# Side-chain replacements in a nanobody modelled against a bacterial helix-turn-helix regulator

An asparagine in a loop of the target, a bacterial helix-turn-helix transcriptional regulator, lay among several residues of the starting nanobody. All structures and binding effects described here are a model's predictions, plausible but never measured.

Target sequence: MIVANTKLLKTERVKRGLSKTDLAKKLGVNHSVIVRVEQAKGTSPRTAKAICDFFNLPFEELFTIVEQPSGR

Starting nanobody: QVQLVESGGGLVQAGGSLRLSCAASGFTISDSNPAWYRQAPGKEREWVAAISSDGGDTRYADSVKGRFTISRDNAKNTVYLQMNSLKPEDTAVYYCNVNGFYESGGFRSYWGQGTQVTVSA

Predicted structure:
């Protein structure tokens, strides 16, 4: 599961004066995608790449790969 | 129309310094996050540094942290990379990159032609 570093992502977005809707529009994704990303609810590799390209930061600065909890 | 031109590369002894410049024309960099990348012979291009649109946040690859400084001068439409304490492993072609995202949803990636940095032992 790909999870954003939500504090950094929100800080970078806000410093550019962008609402979540503005960022979604620039990336060509639905607003709900950005909302979920900033809530650390996971995202797709495609969305993660678009965000990294937008801020020109490598994946490991903006995202962490988290293994979902295993059952018993 | 849109051009990025790197300059400032050259041959330098280990421990030396160079300052790279990336002059942009055909668009204004003030609302972008420019980055520097480098590619050594036989290796994949790697991200080196990036600077936020307001200049308040800088990020660096671990291999260059503490030695390299990215900066910008929006009045000159130019991005810089100050490289100090250079090592032979910093030898590479250095590229600047700016990505353009438009209100219409378009995406464009702009790259310079690169400038060679060679660090002799």
């Amino acid at each position: 599961m790909i999870v954003a570093n939500t504090k950094l992502l929100k800080t970078e977005r806000v410093k550019r004066g962008l609402s979540k809707t503005d960022l979604a529009k620039k990336l060509g994704v639905n607003h709900s995608v950005i909302v979920r990303v900033e809530q650390a609810k996971g995202t797709s590799p495609r969305t993660a790449k678009a965000i990294c390209d937008f801020f020109n930061l490598p994946f490991e600065e903006l995202f962490t790969i988290v293994e979902q909890p295993s059952g018993r | 129309q849109v051009q990025l031109v790197e300059s400032g590369g050259g041959l330098v002894q280990a421990g030396g310094s160079l300052r790279l410049s990336c002059a942009a024309s055909g668009f204004t960099i003030s609302d972008s996050n420019p980055a520097w990348y480098r590619q050594a012979p036989g290796k994949e291009r790697e991200w080196v540094a990036a600077i936020s649109s307001d200049g308040g946040d800088t990020r660096y690859a671990d291999s260059v942290k503490g030695r390299f400084t990215i900066s910008r001068d929006n009045a000159k439409n130019t991005v810089y990379l100050q490289m100090n304490s250079l090592k032979p492993e910093d030898t590479a072609v250095y590229y600047c990159n700016v990505n353009g995202f438009y209100e219409s949803g378009g995406f464009r990636s702009y790259w310079g032609q690169g400038t060679q940095v060679t660090v002799s032992a």

Numbering is sequential along each chain, not by an antibody scheme. The asparagine, target N56, met binder N33, A35, Y37, W47 and N97. Each variant was made from, and compared with, the best design at that point, called the reference.

## 1. N33R

Binder N33, in CDR1, hydrogen-bonded to target R16 and the F55 backbone, lay against F55, and bonded to N56 through its own backbone. With arginine there, predicted binding was reduced. No reliable pose emerged; a long, positive side chain may be unwelcome beside target R16.

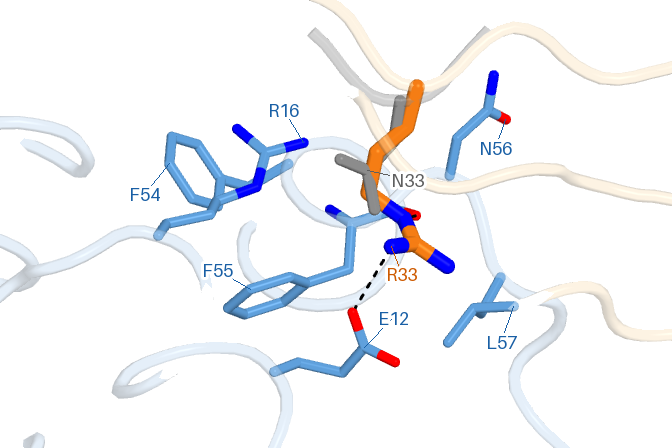
N33R near target R16, F55 and N56, with the old side chain gray, the new one orange and target residues blue. The close-ups each come from a single predicted structure, whose polar contacts are dashed; the text counts only contacts that most of the models share.

## 2. S32I and S52T

Binder S32 (CDR1) only grazed target R16, and S52 (CDR2) had no consistent partner. The double variant was a poorer predicted binder. Its placement was uncertain, and such sparse original contacts explained little.

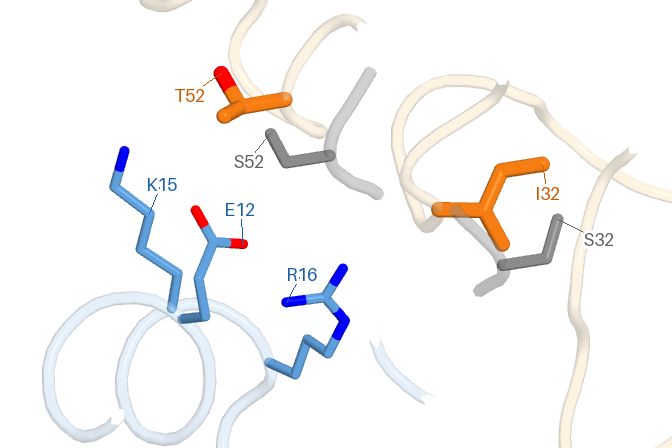
S32I and S52T with target E12, K15 and R16.

## 3. A35V

The methyl group of binder A35, in CDR1, rested on target N56. Computed binding went down with valine. The variant could not be positioned with confidence, perhaps because a branched side chain crowded N56.

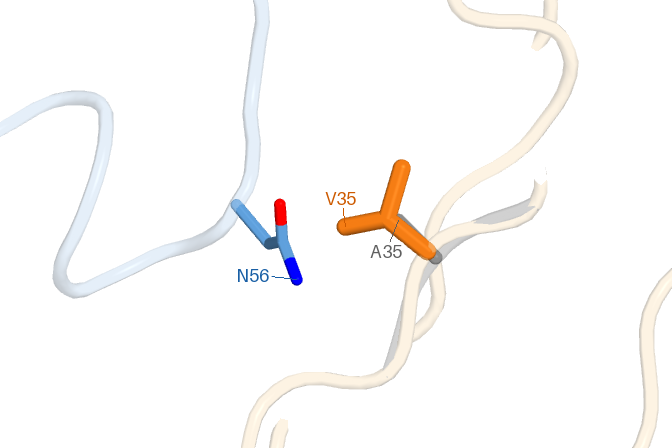
A35V laid onto the earlier pose, beside target N56.

## 4. A50T

Binder A50, in CDR2, made only glancing contact with target N56 and L57. Predicted affinity rose with threonine, and this variant became the reference. T50 fitted against both residues and hydrogen-bonded to the N56 backbone, while binder W47 lost its own bond to that backbone and gained contact with target E61. Threonine probably suited the spot by supplying both a hydroxyl and a methyl group in little space.

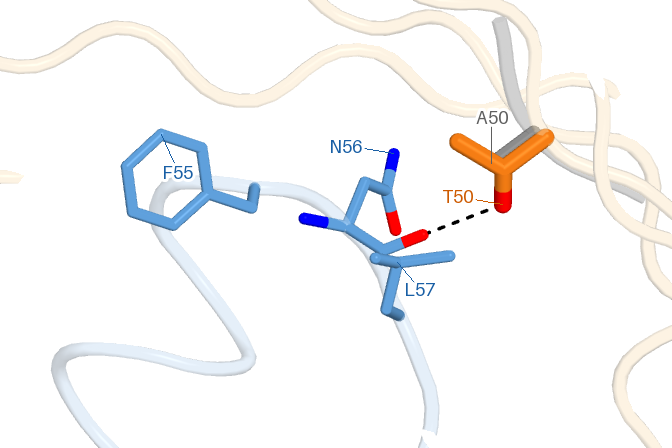
A50T with target F55, N56 and L57.

## 5. D54W and F101I

Binder D54 (CDR2) brushed target K15, while F101 (CDR3) lay across target K26, L27, D53 and F54. Replacing both sharply reduced predicted binding. Without a dependable pose, the added bulk of tryptophan could not be separated from the loss of the phenyl ring as a cause.

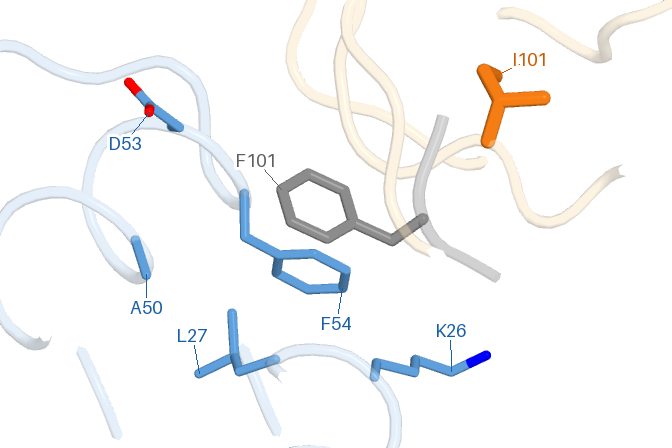
F101I with target K26, L27, D53 and F54.

## 6. G100R and F101K

In CDR3, binder G100 had no lasting contact, and F101 covered the patch just described. The result was a better predicted binder, and both replacements entered the reference. R100 found no regular partner, and K101 touched only target K26 and L27, presumably through its hydrocarbon stem. Elsewhere, binder D57 gained a salt bridge to target K15, N33 switched its bond from the F55 backbone to that of F54, and D31 lost a bond to R16. A small resettling of the interface may have helped, but neither replacement could be credited alone.

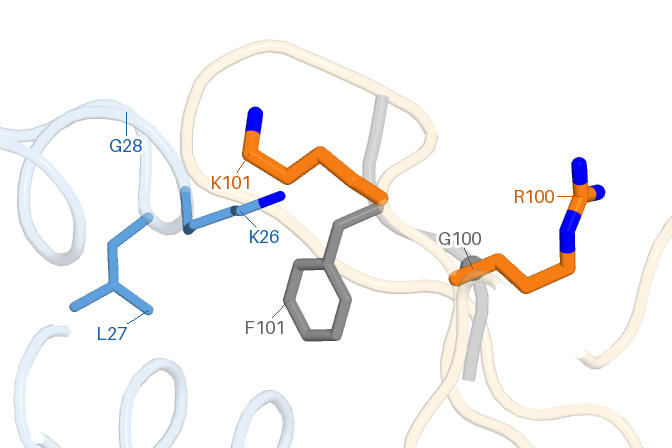
G100R and F101K near target K26, L27 and G28, with the old binder laid onto the new pose.

## 7. N33Y

In this reference, binder N33 hydrogen-bonded to the target F54 backbone and, through its main chain, to N56. Predicted affinity fell steeply with tyrosine. The ring lay against target R16, F54 and F55, but the bond to F54 disappeared, as did a salt bridge from binder D57 to R16. Binder S53 gained a bond to R16. The added surface apparently could not substitute for a compact amide.

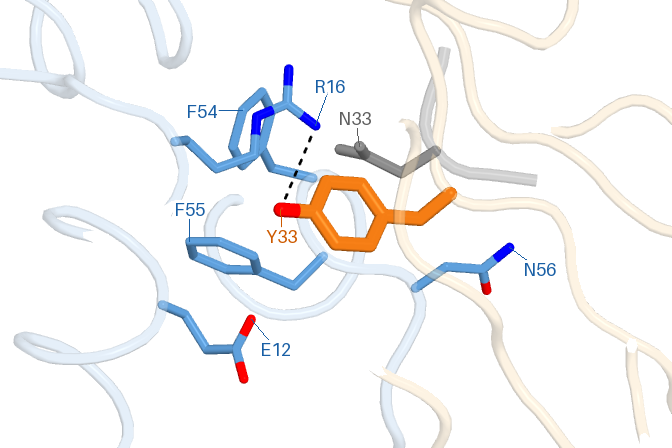
N33Y with target R16, F54, F55 and N56.

## 8. D57F, N99Q and F107Y

Binder D57 (CDR2) formed salt bridges with target K15 and R16, close to the like-charged E12. In CDR3, N99 bonded to the target D53 backbone, and F107 covered target L27, A50, D53 and F54. Computed binding went down markedly. F57 touched E12 and K15 without salt bridges, Q99 touched D53 and N56 without the backbone bond, and Y107 retained only D53 and F54. Binder A35 also lost contact with N56. Any of these losses could have contributed.

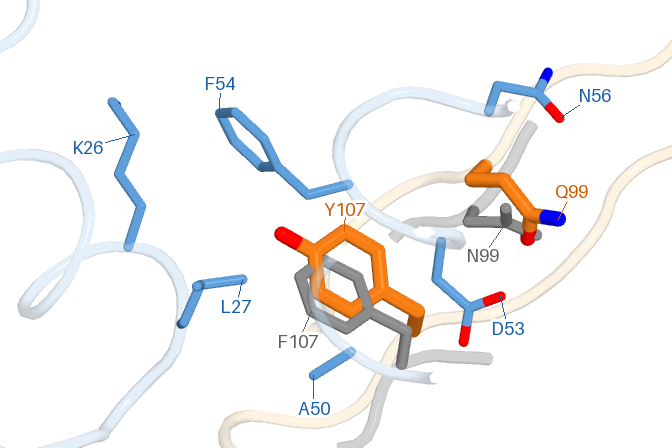
N99Q and F107Y with target L27, A50, D53, F54 and N56.

## 9. D57T

Binder D57, with its salt bridges to target K15 and R16, was now replaced alone. Predicted binding was essentially unchanged, and the reference stood. T57 simply leaned on K15. Relief from repulsion by target E12 may have offset the lost attraction, or the bridges may have been worth little.

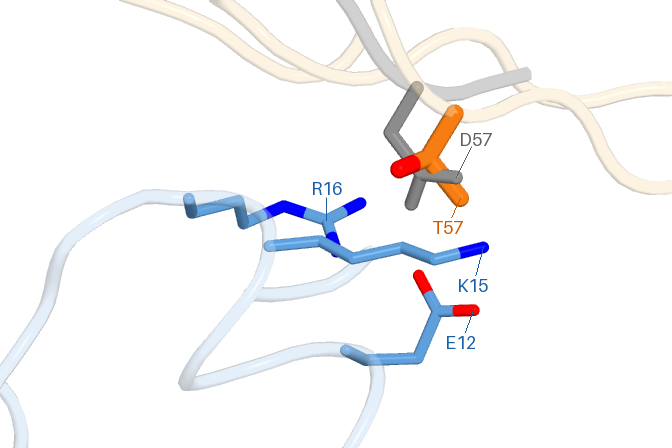
D57T with target E12, K15 and R16.

## 10. P34A, D57T and G105Y

Binder P34 (CDR1) grazed target N56, D57 paired with K15 and R16, and G105 (CDR3) scarcely reached L27. Predicted binding was improved, and all three replacements were carried forward. Y105 lay against target V29 and R46 and hydrogen-bonded to the T47 backbone, whereas A34 remained marginal and T57 touched K15. Since D57T alone had been neutral, the surface newly covered by tyrosine was the likeliest explanation, although an effect of removing proline could not be excluded.

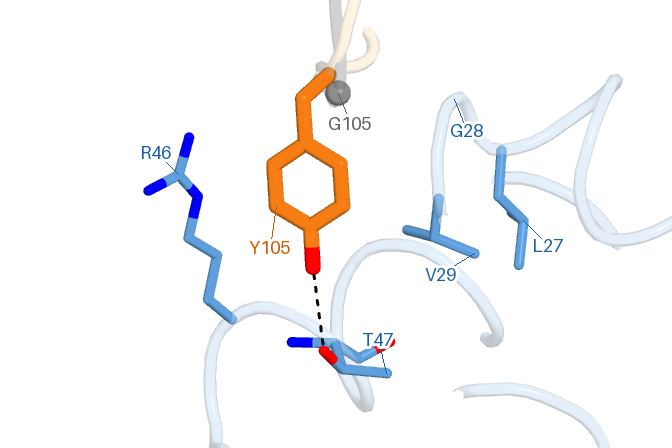
G105Y with target L27, V29, R46 and T47.

## 11. N99K

Binder N99 rested on target D53 and bonded to its backbone. Lysine left computed binding about level and was not kept. K99 stayed against D53 and bonded to target N56 instead, while binder Y105 lost its bond to T47. Gains and losses seemingly balanced, and no salt bridge to D53 appeared.

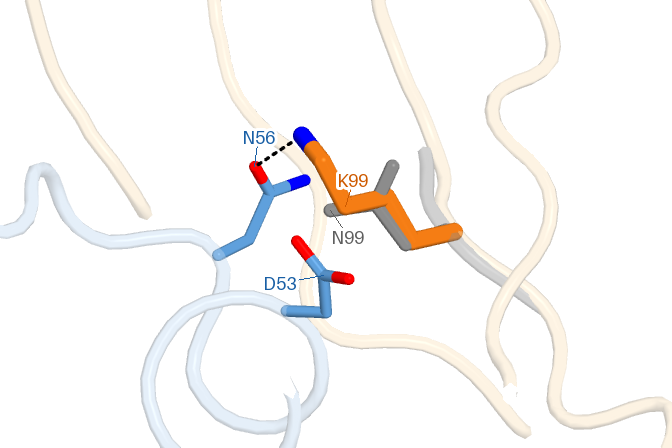
N99K with target D53 and N56.

## 12. N33D and A34Q

Binder N33 now bonded to target R16, N56 and the F54 backbone and touched F55; A34 hardly met N56. This variant was a far poorer predicted binder. D33 formed a salt bridge with R16 and kept the main-chain bond to N56, but lost F54 and F55. Aspartate cannot donate a side-chain hydrogen bond to a backbone carbonyl, which may explain the decline. Q34 made almost no contact but could also have contributed.

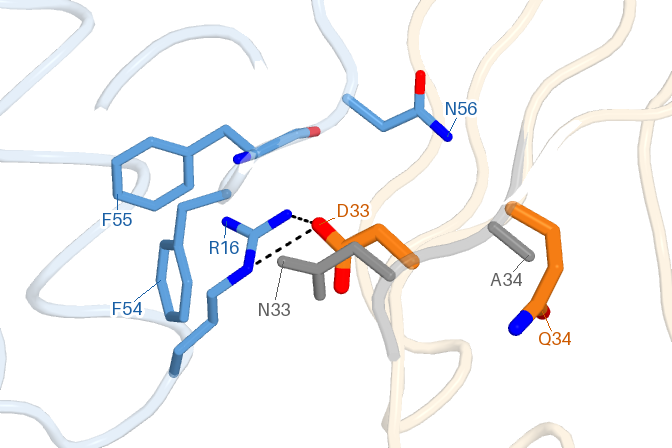
N33D and A34Q with target R16, F54, F55 and N56.

## 13. T50A, K101F and Y105G

These replacements restored three starting residues. Binder T50 had held target N56 and L57, K101 had touched L27, and Y105 had met V29, R46 and T47. Predicted affinity fell a long way. The pose shifted, and none of the restored residues kept a stable contact. Binder N97 lost a bond to N56, and F107 left target L27 and A50, suggesting that the replaced residues had jointly steadied the orientation.

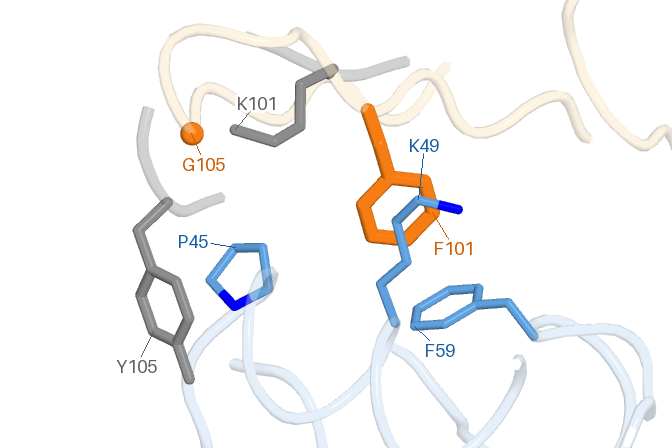
K101F and Y105G with target P45, K49 and F59, the old binder laid onto the new pose.

## 14. R59K, S104Y and Y105F

Binder R59 (CDR2) lay on target L8 and L57 and formed salt bridges with E12 and E61. S104 (CDR3) skimmed target L27 and G28, and Y105 met V29, R46 and T47. Predicted binding held roughly steady, so the reference remained. K59 kept all but E12, and Y104 stayed peripheral. F105 lost the T47 bond but touched target V29, R46 and A50, hinting that the ring mattered more than its hydroxyl.

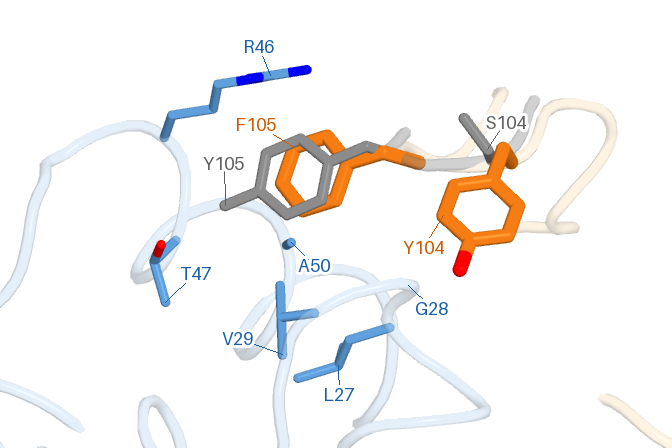
S104Y and Y105F with target L27, G28, V29, R46, T47 and A50.

## 15. K101Y

Binder K101 touched only target L27. With tyrosine in its place, computed binding went down substantially. Y101 met K26 instead, and contacts were lost between binder Y105 and target V29, S52 and R16, and R59 and E12. The ring may have disturbed the seating of this design, even though earlier ones had accommodated phenylalanine here.

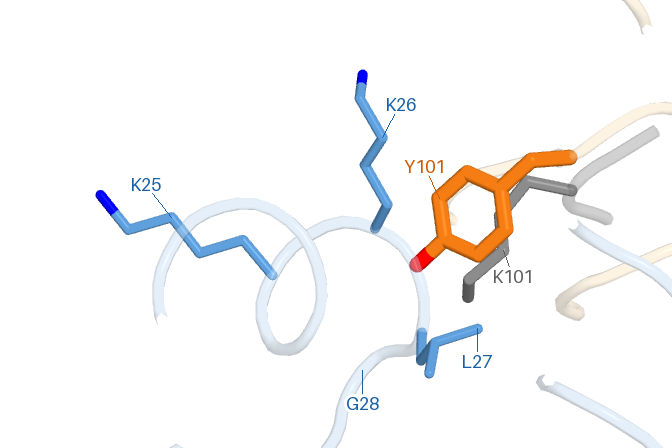
K101Y with target K25, K26, L27 and G28.

## 16. N33Q, T50A and Y105G

Binder N33 and T50 engaged the target around N56, and Y105 reached V29, R46 and T47. Predicted binding was greatly reduced by the three replacements, and no trustworthy pose was obtained. Because T50A and Y105G had also featured in the decline of variant 13, the effect of the longer amide remained unresolved.

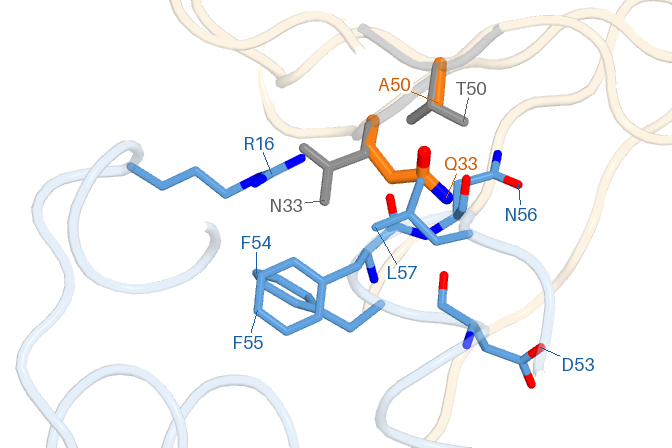
N33Q and T50A laid onto the earlier pose, with target R16, F54, F55, N56 and L57.

## 17. S52G, N99D and F107W

Binder S52 touched target R16, N99 bonded to the D53 backbone, and F107 covered L27, A50, D53 and F54. A much poorer predicted binder resulted, with its position in doubt. An aspartate beside target D53 or an oversized ring were plausible causes, but neither was isolated.

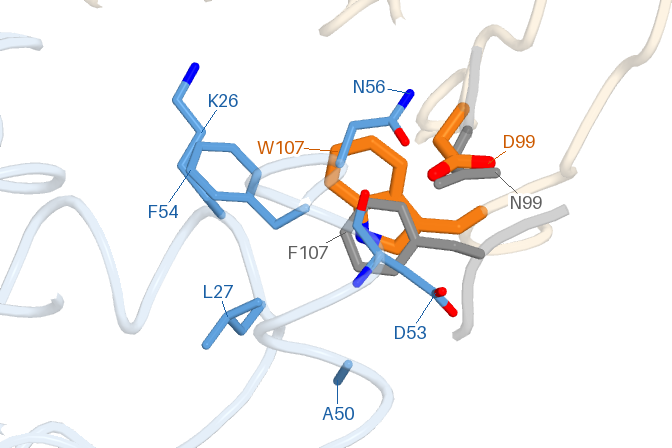
N99D and F107W laid onto the earlier pose, with target L27, A50, D53, F54 and N56.

## 18. N33F

Binder N33 linked target R16, F54, F55 and N56. Predicted affinity dropped heavily with phenylalanine, and the model settled on no convincing pose. As with arginine and tyrosine, the larger side chain probably could not reproduce the close-fitting hydrogen bonds of asparagine.

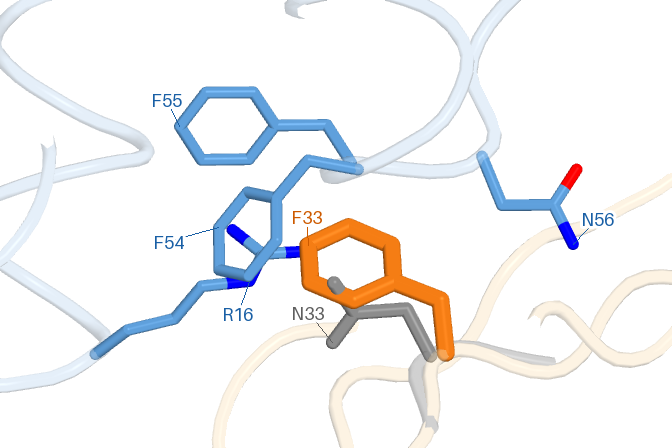
N33F laid onto the earlier pose, with target R16, F54, F55 and N56.

## The best design and what the target favors

Variant 10 was the best overall, carrying P34A, A50T, D57T, G100R, F101K and G105Y. It was a far better predicted binder than the starting nanobody, and its interface was modelled with confidence.

Final sequence: QVQLVESGGGLVQAGGSLRLSCAASGFTISDSNAAWYRQAPGKEREWVATISSDGGTTRYADSVKGRFTISRDNAKNTVYLQMNSLKPEDTAVYYCNVNRKYESYGFRSYWGQGTQVTVSA

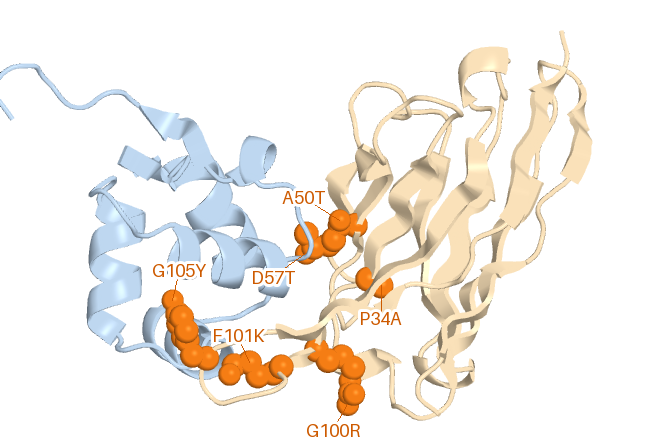
The final complex, with the target pale blue, the binder pale orange and side chains that differ from the start as orange spheres.

The predictions favored compact side chains around target N56: asparagine at binder position 33, alanine at 35 and threonine at 50, with N97 adding hydrogen bonds. In CDR3, the best design placed F107 over target L27, A50, D53 and F54, and a ring at 105 against V29 and R46, where phenylalanine also appeared acceptable. Lysine was preferred to tyrosine at 101.

The predictions were more permissive elsewhere. Binder position 99, facing target D53, accepted asparagine or lysine, and 57 accepted aspartate or threonine. Position 59 seemed to take either arginine or lysine opposite target E61.

The models argued against larger residues at binder position 33, valine at 35, tyrosine at 101, and removing T50, K101 and Y105 together. Even a salt bridge to target R16 brought no predicted benefit in a variant that gave up the backbone bond to F54.